# Side-chain replacements in a minibinder against a Blastococcus DUF3168 protein

The starting design was a 69-residue minibinder modelled against a DUF3168 domain-containing protein from Blastococcus, or possibly a single domain of it. All structures and binding effects described here came from computation rather than measurement.

Target sequence: MISSALLQYLDSIGIVVYGRTGNDAFLEDLPDQPVAAVAAFTRPGGADTDGGHGYDEPAVQFLVRGNKANPATPGRARAGYTRAVAIRDALHGLSGVTIAEGTDDEVYVVQCLATQSEPTNIGDDPDDRPRWSVPFRLEVYRPTALRP

Starting binder sequence: SWFVIYYDDDDFSNSYEFETEKEALAKAREIIKEYGEDIEIYVFSEADYEKSGYRYWDLPPAKELLKQQ

In silico complex, binder last:
Amino acid sequence: MISSALLQYLDSIGIVVYGRTGNDAFLEDLPDQPVAAVAAFTRPGGADTDGGHGYDEPAVQFLVRGNKANPATPGRARAGYTRAVAIRDALHGLSGVTIAEGTDDEVYVVQCLATQSEPTNIGDDPDDRPRWSVPFRLEVYRPTALRP
Amino acid sequence: SWFVIYYDDDDFSNSYEFETEKEALAKAREIIKEYGEDIEIYVFSEADYEKSGYRYWDLPPAKELLKQQ
């Protein structure tokens, strides 16, 4: 699953905590807590599952929520923005690498491109917590039974 | 094991692990003094973390534990 593979990669470089103590990154869901949180949502592409080709062009959207109560965040409306930029910068231009290697989510990334020049503010939630969208389009090869 | 998890000025999580509740609460006081009372911070034992279904945000707030000292 490409969203899980990307979260595993971001965890490996210290941008999120995924699947371990202190988890603040979530797959296909942005829960009510913790306040500062990241979620990855997969948008299925034109995967060739019948031919065993394994090629896919998925879209992945990250949602990053900030905590306005953080007293050092300038303007408070920008809570979460720095983390959203870090996600964008870590993934934009990623190419020619295998991520989530040795797991069920293992995938070869041909290219990962951010579709926007910076994170997009999508408005506060009902609890006055800002949310940032960071969308990507990818070209990937997935291991298959015919082409592991 | 006892954990302290807090979110810094850029909303990145940071964690510490200690053998005792006393050590974890002492660290939480240092963090609150440095960053202010409104910092997002959690203190919990490994056992309580597992019982919560790995949802440390459902455990008693760190400020409530500090009052019981």

The binder sat mainly against the target's loops. Its loop from Tyr7 to Ser13 reached from target Asp24 and Pro34 across to Asn70, Gly80 and Arg83. Binder Phe3, Ile5, Phe44, Tyr49 and Tyr56 lined the target stretch from Thr21 to Asn23, while binder Glu40 and Trp57 met the segment from Gln33 to Ala36, with Trp57 also touching target Phe26. Each mutant was made from, and compared with, the running best, which was initially this design.

## Ser13Glu

The Ser13Glu mutant's predicted binding underperformed the running best. Ser13, in a binder loop, had hydrogen-bonded to target Asp24. The mutant could not be placed reliably on the target, so its contacts were unknown, but a glutamate beside Asp24 would plausibly exchange that bond for charge repulsion.

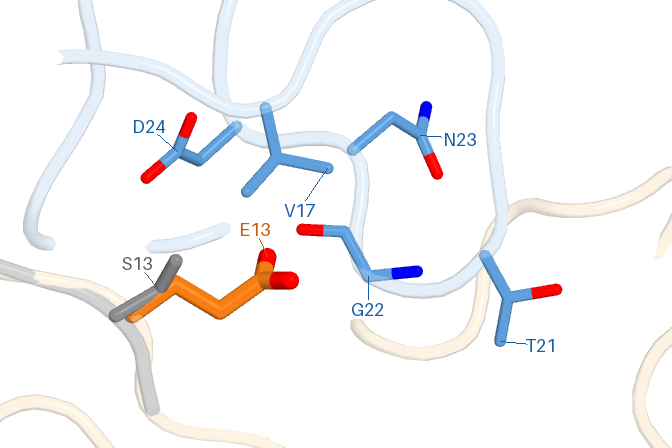
Ser13Glu laid onto the earlier pose near target Gly22 and Asp24, with the old side chain gray, the new one orange and target residues blue. Dashes in these pictures mark polar contacts in a single prediction; only those that persist from model to model count as bonds in the text.

## Tyr56Ser

Against the target, Tyr56Ser made for a much worse predicted binder. The loop tyrosine had rested on target Gly22 and Asn23 and hydrogen-bonded to their backbone. No dependable pose emerged for the mutant. Serine retained a hydroxyl, but probably lacked the reach and ring surface to cover this stretch.

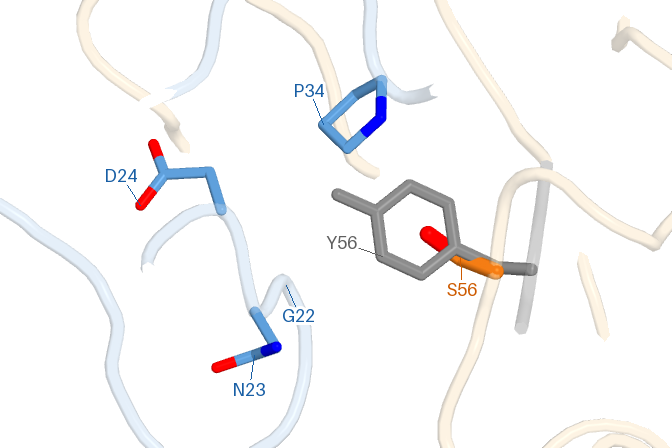
Tyr56Ser beside target Gly22, Asn23, Asp24 and Pro34.

## Asp11Tyr

Once Asp11Tyr was introduced, the modelled interaction weakened. Binder Asp11 had nestled against target Ala36 and Gly66, hydrogen-bonding to the Gly80 backbone and, through its own backbone, to Arg83. The mutant's placement was uncertain; a bulky ring may have suited this site less than a compact carboxylate able to accept backbone hydrogen bonds.

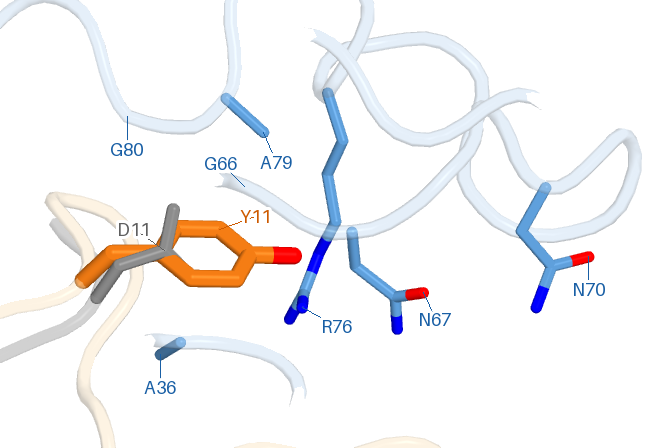
Asp11Tyr among target Ala36, Gly66, Asn67 and Gly80.

## Glu40Arg

Introducing Glu40Arg lowered the binder's predicted affinity. The loop glutamate had lain against target Pro34 and Val35, with hydrogen bonds to Asn67 and the backbone of Val35 and Ala36. Arginine is a donor rather than an acceptor and probably could not reproduce these bonds, although the mutant gave no trustworthy pose to confirm this.

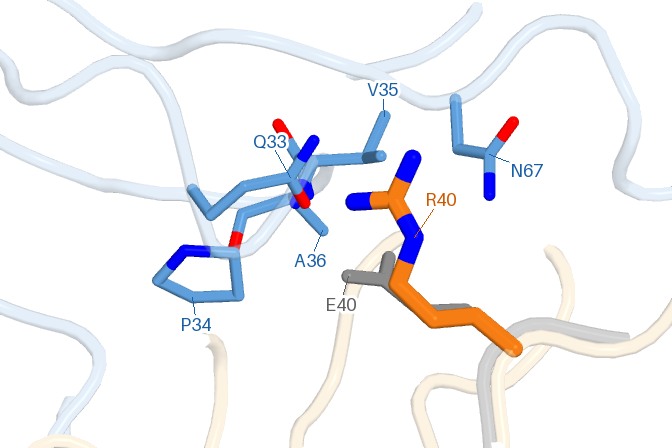
Glu40Arg laid onto the earlier pose near target Pro34, Val35, Ala36 and Asn67.

## Tyr7Trp

The Tyr7Trp mutant outperformed the running best in predicted binding and took its place. Tryptophan kept the tyrosine's packing against target Asp24, Pro34 and Ala36 and added hydrogen bonds to Asp24 and the Ala36 backbone. The broader ring and new bonds apparently outweighed the loss of binder Tyr56's bond to the target Gly22 backbone.

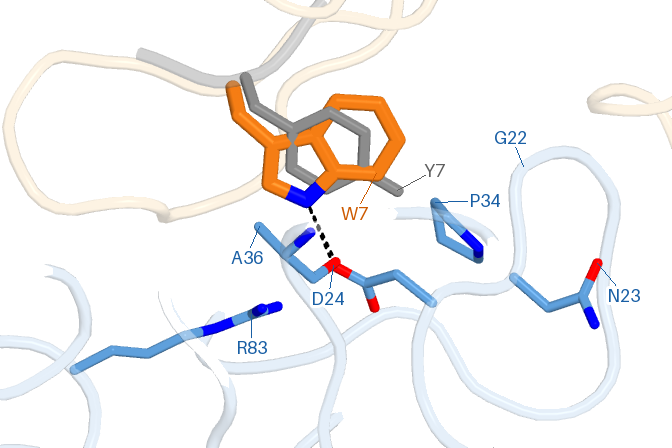
Tyr7Trp with target Asp24, Pro34 and Ala36.

## Phe12Asn

Phe12Asn made for a worse binder in the predictions. The loop phenylalanine had packed against target Ile15, Arg83 and Ala86, whereas asparagine only grazed Ile15 and Arg83. Binder Trp7 also lost its bond to target Asp24. A small polar amide seemed a poor cover for this largely nonpolar patch.

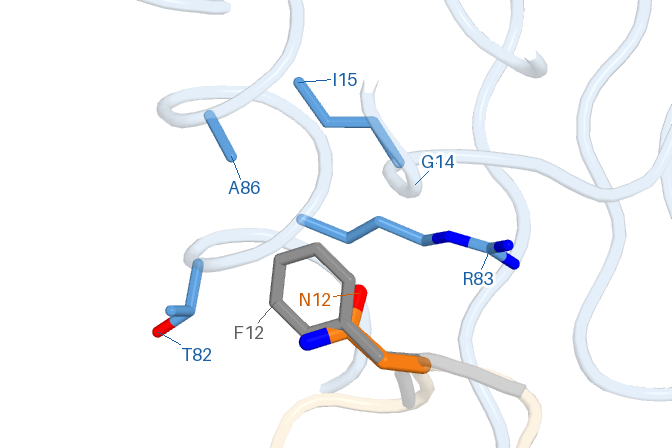
Phe12Asn near target Ile15, Arg83 and Ala86.

## Ser13Trp and Phe44Gln

With Ser13Trp and Phe44Gln introduced together, the modelled interaction weakened sharply, and the binder's position became uncertain. Binder Ser13 had bonded to target Asp24, and Phe44, on the binder's third strand, had leaned on target Thr21. Crowding at the former or lost aromatic packing at the latter could have been responsible.

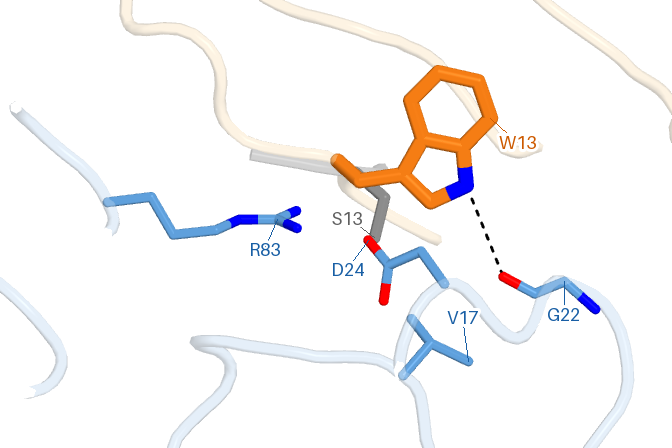
Ser13Trp near target Val17, Gly22, Asp24 and Arg83.

## Phe12Asp and Ser13Tyr

Introducing Phe12Asp and Ser13Tyr lowered predicted affinity. Binder Tyr13 packed against target Val17 and Asp24 and bonded to the Gly22 backbone, and binder Tyr42 and Tyr49 gained contacts. However, Asp12 made no lasting contact, binder Trp7 lost its bond to target Ala36, and binder Asp11 its bond to target Arg83. Uncovering the Phe12 patch was a plausible cause, though the pair was not separated.

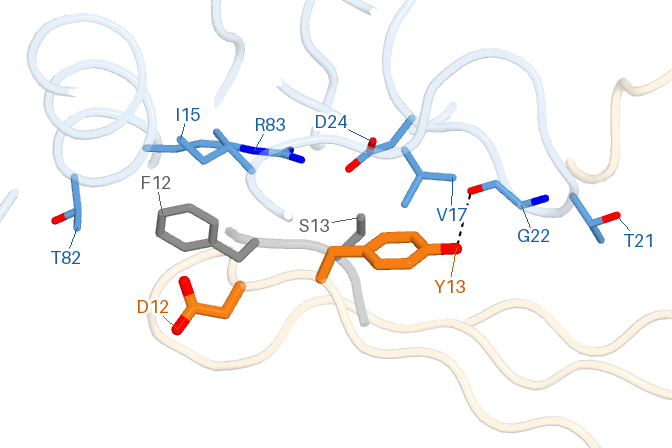
Phe12Asp and Ser13Tyr near target Ile15, Val17, Gly22, Asp24 and Arg83.

## Phe12Asn and Tyr49Phe

The mutant carrying Phe12Asn and Tyr49Phe was predicted to underperform the running best. Here binder Asn12 packed against and bonded to target Arg83, but left Ile15 and Ala86 uncovered. Phe49, on the binder's second helix, still touched target Thr21 but lacked the hydroxyl for bonding to Asn23. Because Phe12Asn had been unfavorable alone, the hydroxyl's contribution remained unclear.

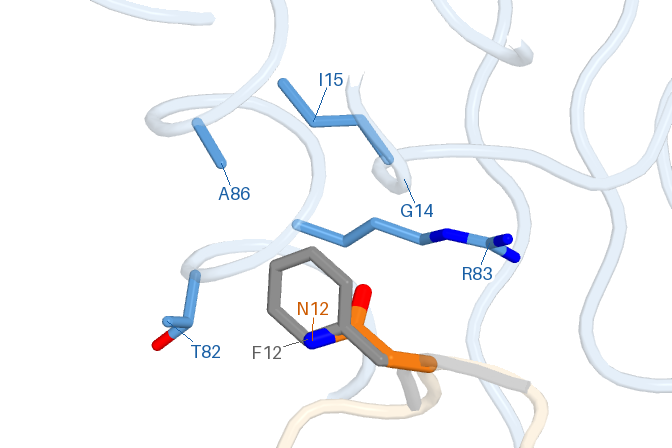
Phe12Asn in the double mutant, near target Ile15, Arg83 and Ala86.

## Ser15Gln

Ser15Gln made for a better predicted binder and was carried forward alongside Trp7. Serine, on the binder's second strand, had made no persistent contact with the target. Glutamine hydrogen-bonded to the backbone of target Thr21, suggesting that its longer, neutral side chain bridged a gap that serine could not.

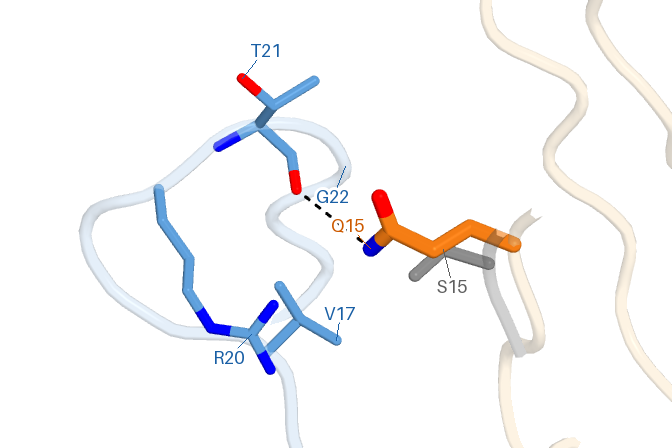
Ser15Gln beside target Arg20, Thr21 and Gly22.

## Ile39Asp

Once Ile39Asp was introduced, the computed interaction weakened. The loop isoleucine had only brushed target Asn70, and aspartate made no stable contact. The effect may have been indirect: neighboring binder Glu40 lost its packing on target Pro34 and its bond to the Ala36 backbone, although binder Tyr56 regained its bond to target Gly22.

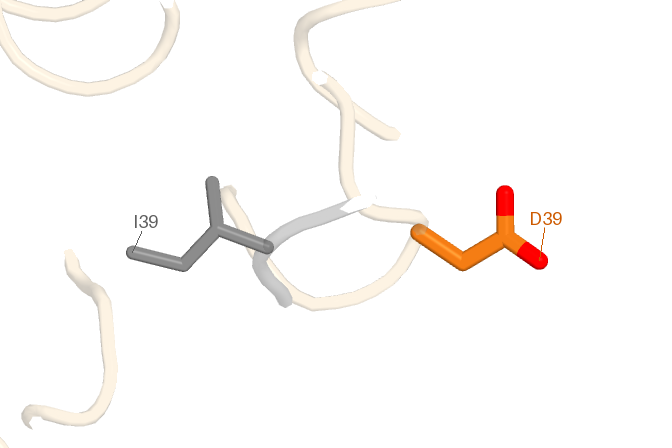
Ile39Asp, with the old binder laid onto the new pose and no target residue close enough to be drawn.

## Phe3Val

Introducing Phe3Val left predicted affinity about the same, and the running best retained Phe3. Both side chains packed against target Thr21 from the binder's first strand, so a smaller hydrophobic group appeared sufficient there.

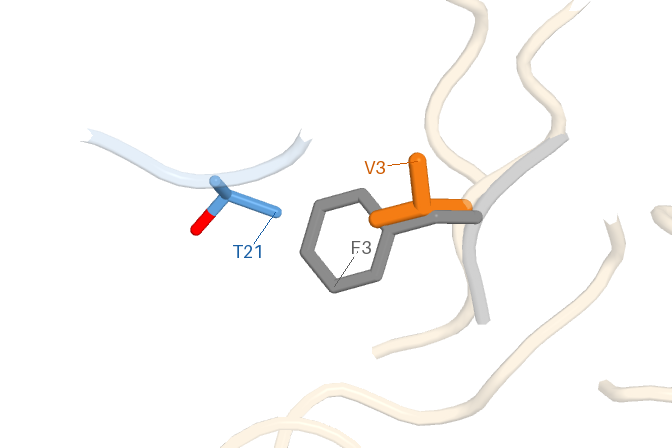
Phe3Val beside target Thr21.

## Asp38Gln and Glu40Phe

The mutant with Asp38Gln and Glu40Phe fell far short of the running best in predicted binding. Binder Asp38 had scarcely reached target Ala69, and Gln38 packed against Pro71. Phe40 touched target Asn67 but gave up the glutamate's packing on Pro34 and Val35 and its bonds to Val35, Ala36 and Asn70. These losses were the likelier cause, although neither replacement was tested alone.

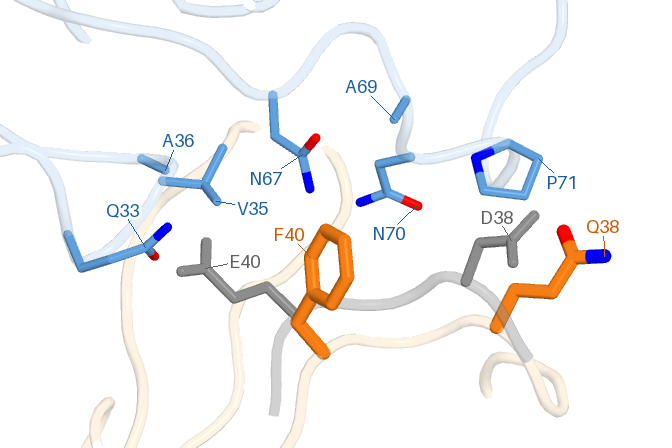
Asp38Gln and Glu40Phe near target Val35, Ala36, Asn67 and Pro71.

## Trp7Tyr and Gln15Glu

Together, Trp7Tyr and Gln15Glu made for a much worse predicted binder. Restored Tyr7 packed much as tryptophan had and gained a backbone bond to target Asn70, but lost the bond to Ala36. Glu15, lacking glutamine's amide donor, lost the bond to target Thr21 and only skimmed it and Arg20. Binder Ser13 also released target Asp24. Both replacements may have contributed.

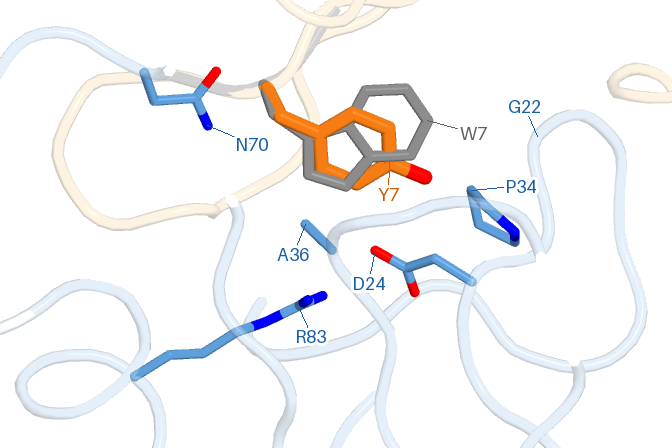
Trp7Tyr near target Asp24, Pro34, Ala36 and Asn70.

## Asp10Pro and Glu21Gln

Once Asp10Pro and Glu21Gln were introduced, the modelled interaction strengthened, and both joined the running best. Binder Asp10 had touched target Thr82; Pro10 instead packed against Thr73, Arg76 and Ala79 and formed a backbone-to-backbone bond with Asn67. Binder Asp11 engaged target Arg83 more closely, while binder Trp7 traded its Asp24 contact and Ala36 bond for a backbone bond to target Asn70.

Proline's rigid ring may have settled the loop into this arrangement. Position 21, on the binder's first helix, had no sustained target contact before or after, but its contribution could not be excluded.

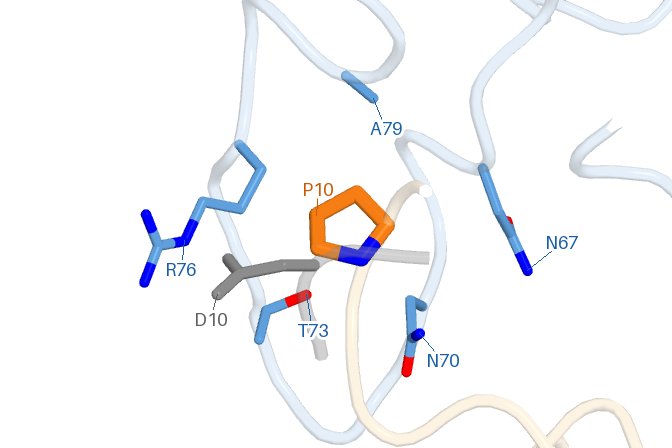
Asp10Pro near target Asn67, Thr73, Arg76 and Ala79, with the old binder laid onto the new pose.

## Trp7Leu

Introducing Trp7Leu greatly lowered predicted affinity. Tryptophan had covered target Pro34 and Ala36, with its backbone bonded to Asn70, and the mutant had no reliable pose. Given that tryptophan had also outperformed tyrosine, the site appeared to favor a broad aromatic surface over hydrophobicity alone.

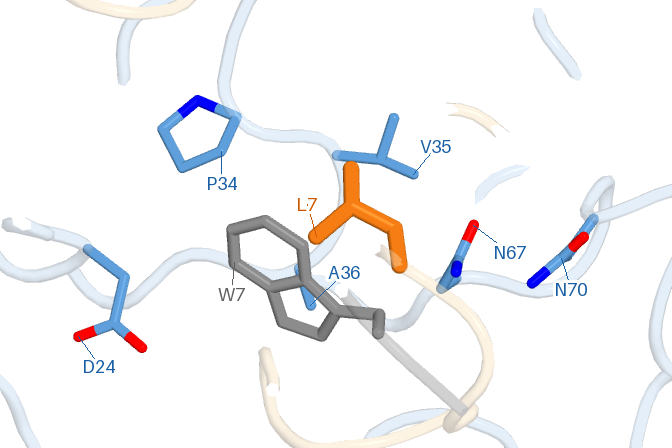
Trp7Leu near target Pro34, Ala36 and Asn70.

## Pro10Asp and Gln15Ser

The mutant combining Pro10Asp and Gln15Ser underperformed the running best in predicted binding. Binder Asp10 returned to target Thr82, abandoning the proline's contacts, and Ser15 no longer reached target Thr21. Binder Trp7 recovered earlier contacts, but Asp9 and Asp11 lost others. Gln21, which remained, thus did not offset the two reversions, whose separate costs were unresolved.

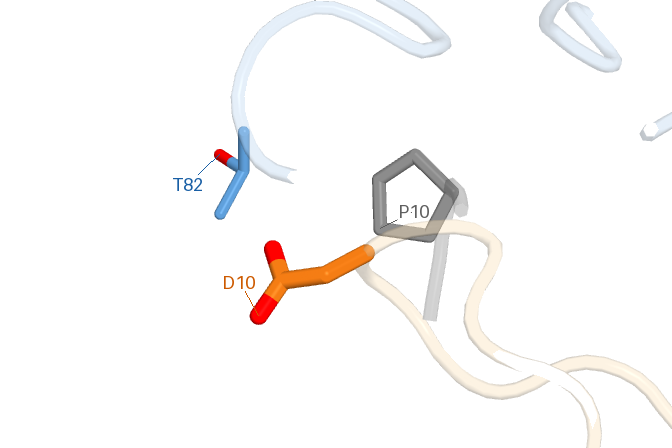
Pro10Asp beside target Thr82, with the old binder laid onto the new pose.

## Ile39His

Ile39His made for a worse predicted binder. Isoleucine had by then come to rest on target Pro71, whereas histidine lay against Asn70. As with Ile39Asp, binder Glu40 lost its packing on target Pro34, suggesting that the branched hydrophobic residue helped position its neighbor.

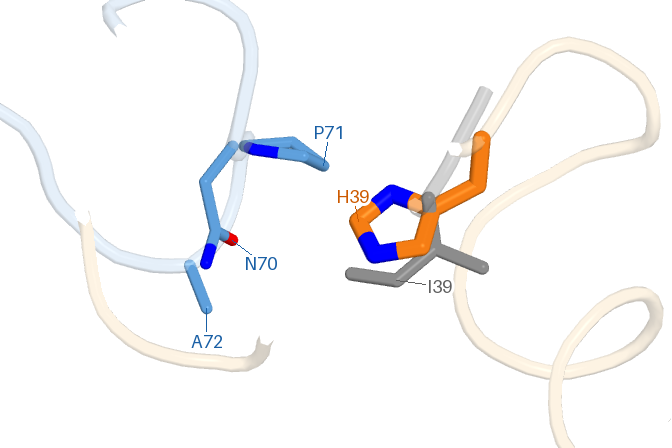
Ile39His beside target Asn70, Pro71 and Ala72.

## Asp9Asn and Trp57Ser

With Asp9Asn and Trp57Ser introduced, the computed interaction weakened markedly. Binder Asn9 preserved the backbone bond to target Asn70. Ser57 made only a backbone bond to target Gln33, where the loop tryptophan had covered Phe26, Gln33 and Pro34. Nearby contacts rearranged, including a new salt bridge from binder Arg55 to target Asp29. Losing the indole was the more plausible cause, though it was not isolated.

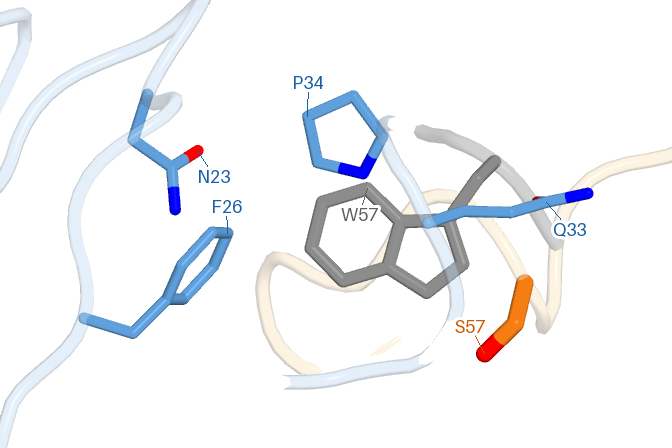
Trp57Ser near target Phe26, Gln33 and Pro34.

## Final design

The best design overall carried Tyr7Trp, Asp10Pro, Ser15Gln and Glu21Gln. It was predicted to bind far better than the starting design, and its interface was modelled with confidence.

Final binder sequence: SWFVIYWDDPDFSNQYEFETQKEALAKAREIIKEYGEDIEIYVFSEADYEKSGYRYWDLPPAKELLKQQ

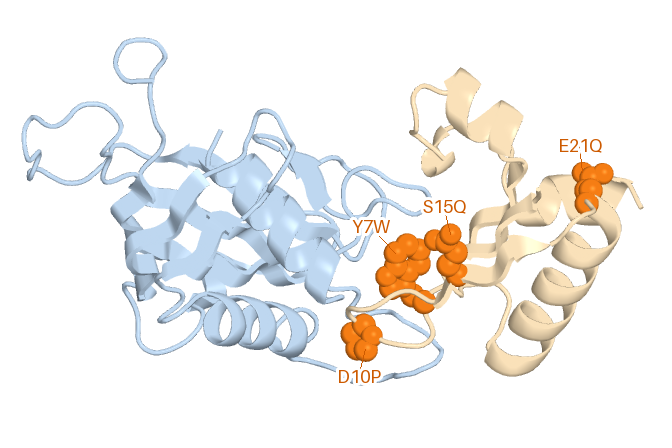
The whole final complex, with the target pale blue, the binder pale orange and side chains that differ from the start as orange spheres.

## What the predictions favored

The predictions favored large aromatic side chains over the target's loops and the adjoining nonpolar patch: binder Trp7 on target Pro34 and Ala36, Phe12 on Ile15 and Arg83, and Tyr56 on Gly22 and Asn23. Binder Trp57, on target Phe26, Gln33 and Pro34, probably belonged with them, although it was changed only in a pair.

Between these, the preferred polar side chains were those able to reach the target's backbone: binder Asp11 at target Gly80 and Arg83, Glu40 at Val35, and Gln15 at Thr21, though that last contact ended as packing rather than a hydrogen bond. Binder Pro10, against target Thr73, Arg76 and Ala79, was favored in combination with Gln21. Isoleucine was preferred at binder position 39, beside target Pro71, while position 3 accepted either phenylalanine or valine.

The predictions argued against shrinking the aromatic residues at binder positions 7, 12 and 56, placing glutamate at 13 beside target Asp24, exchanging the carboxylates at 11 and 40 for bulky or positive groups, and putting polar residues at 39. New contacts elsewhere did not compensate in mutants that gave up this central packing and backbone bonding.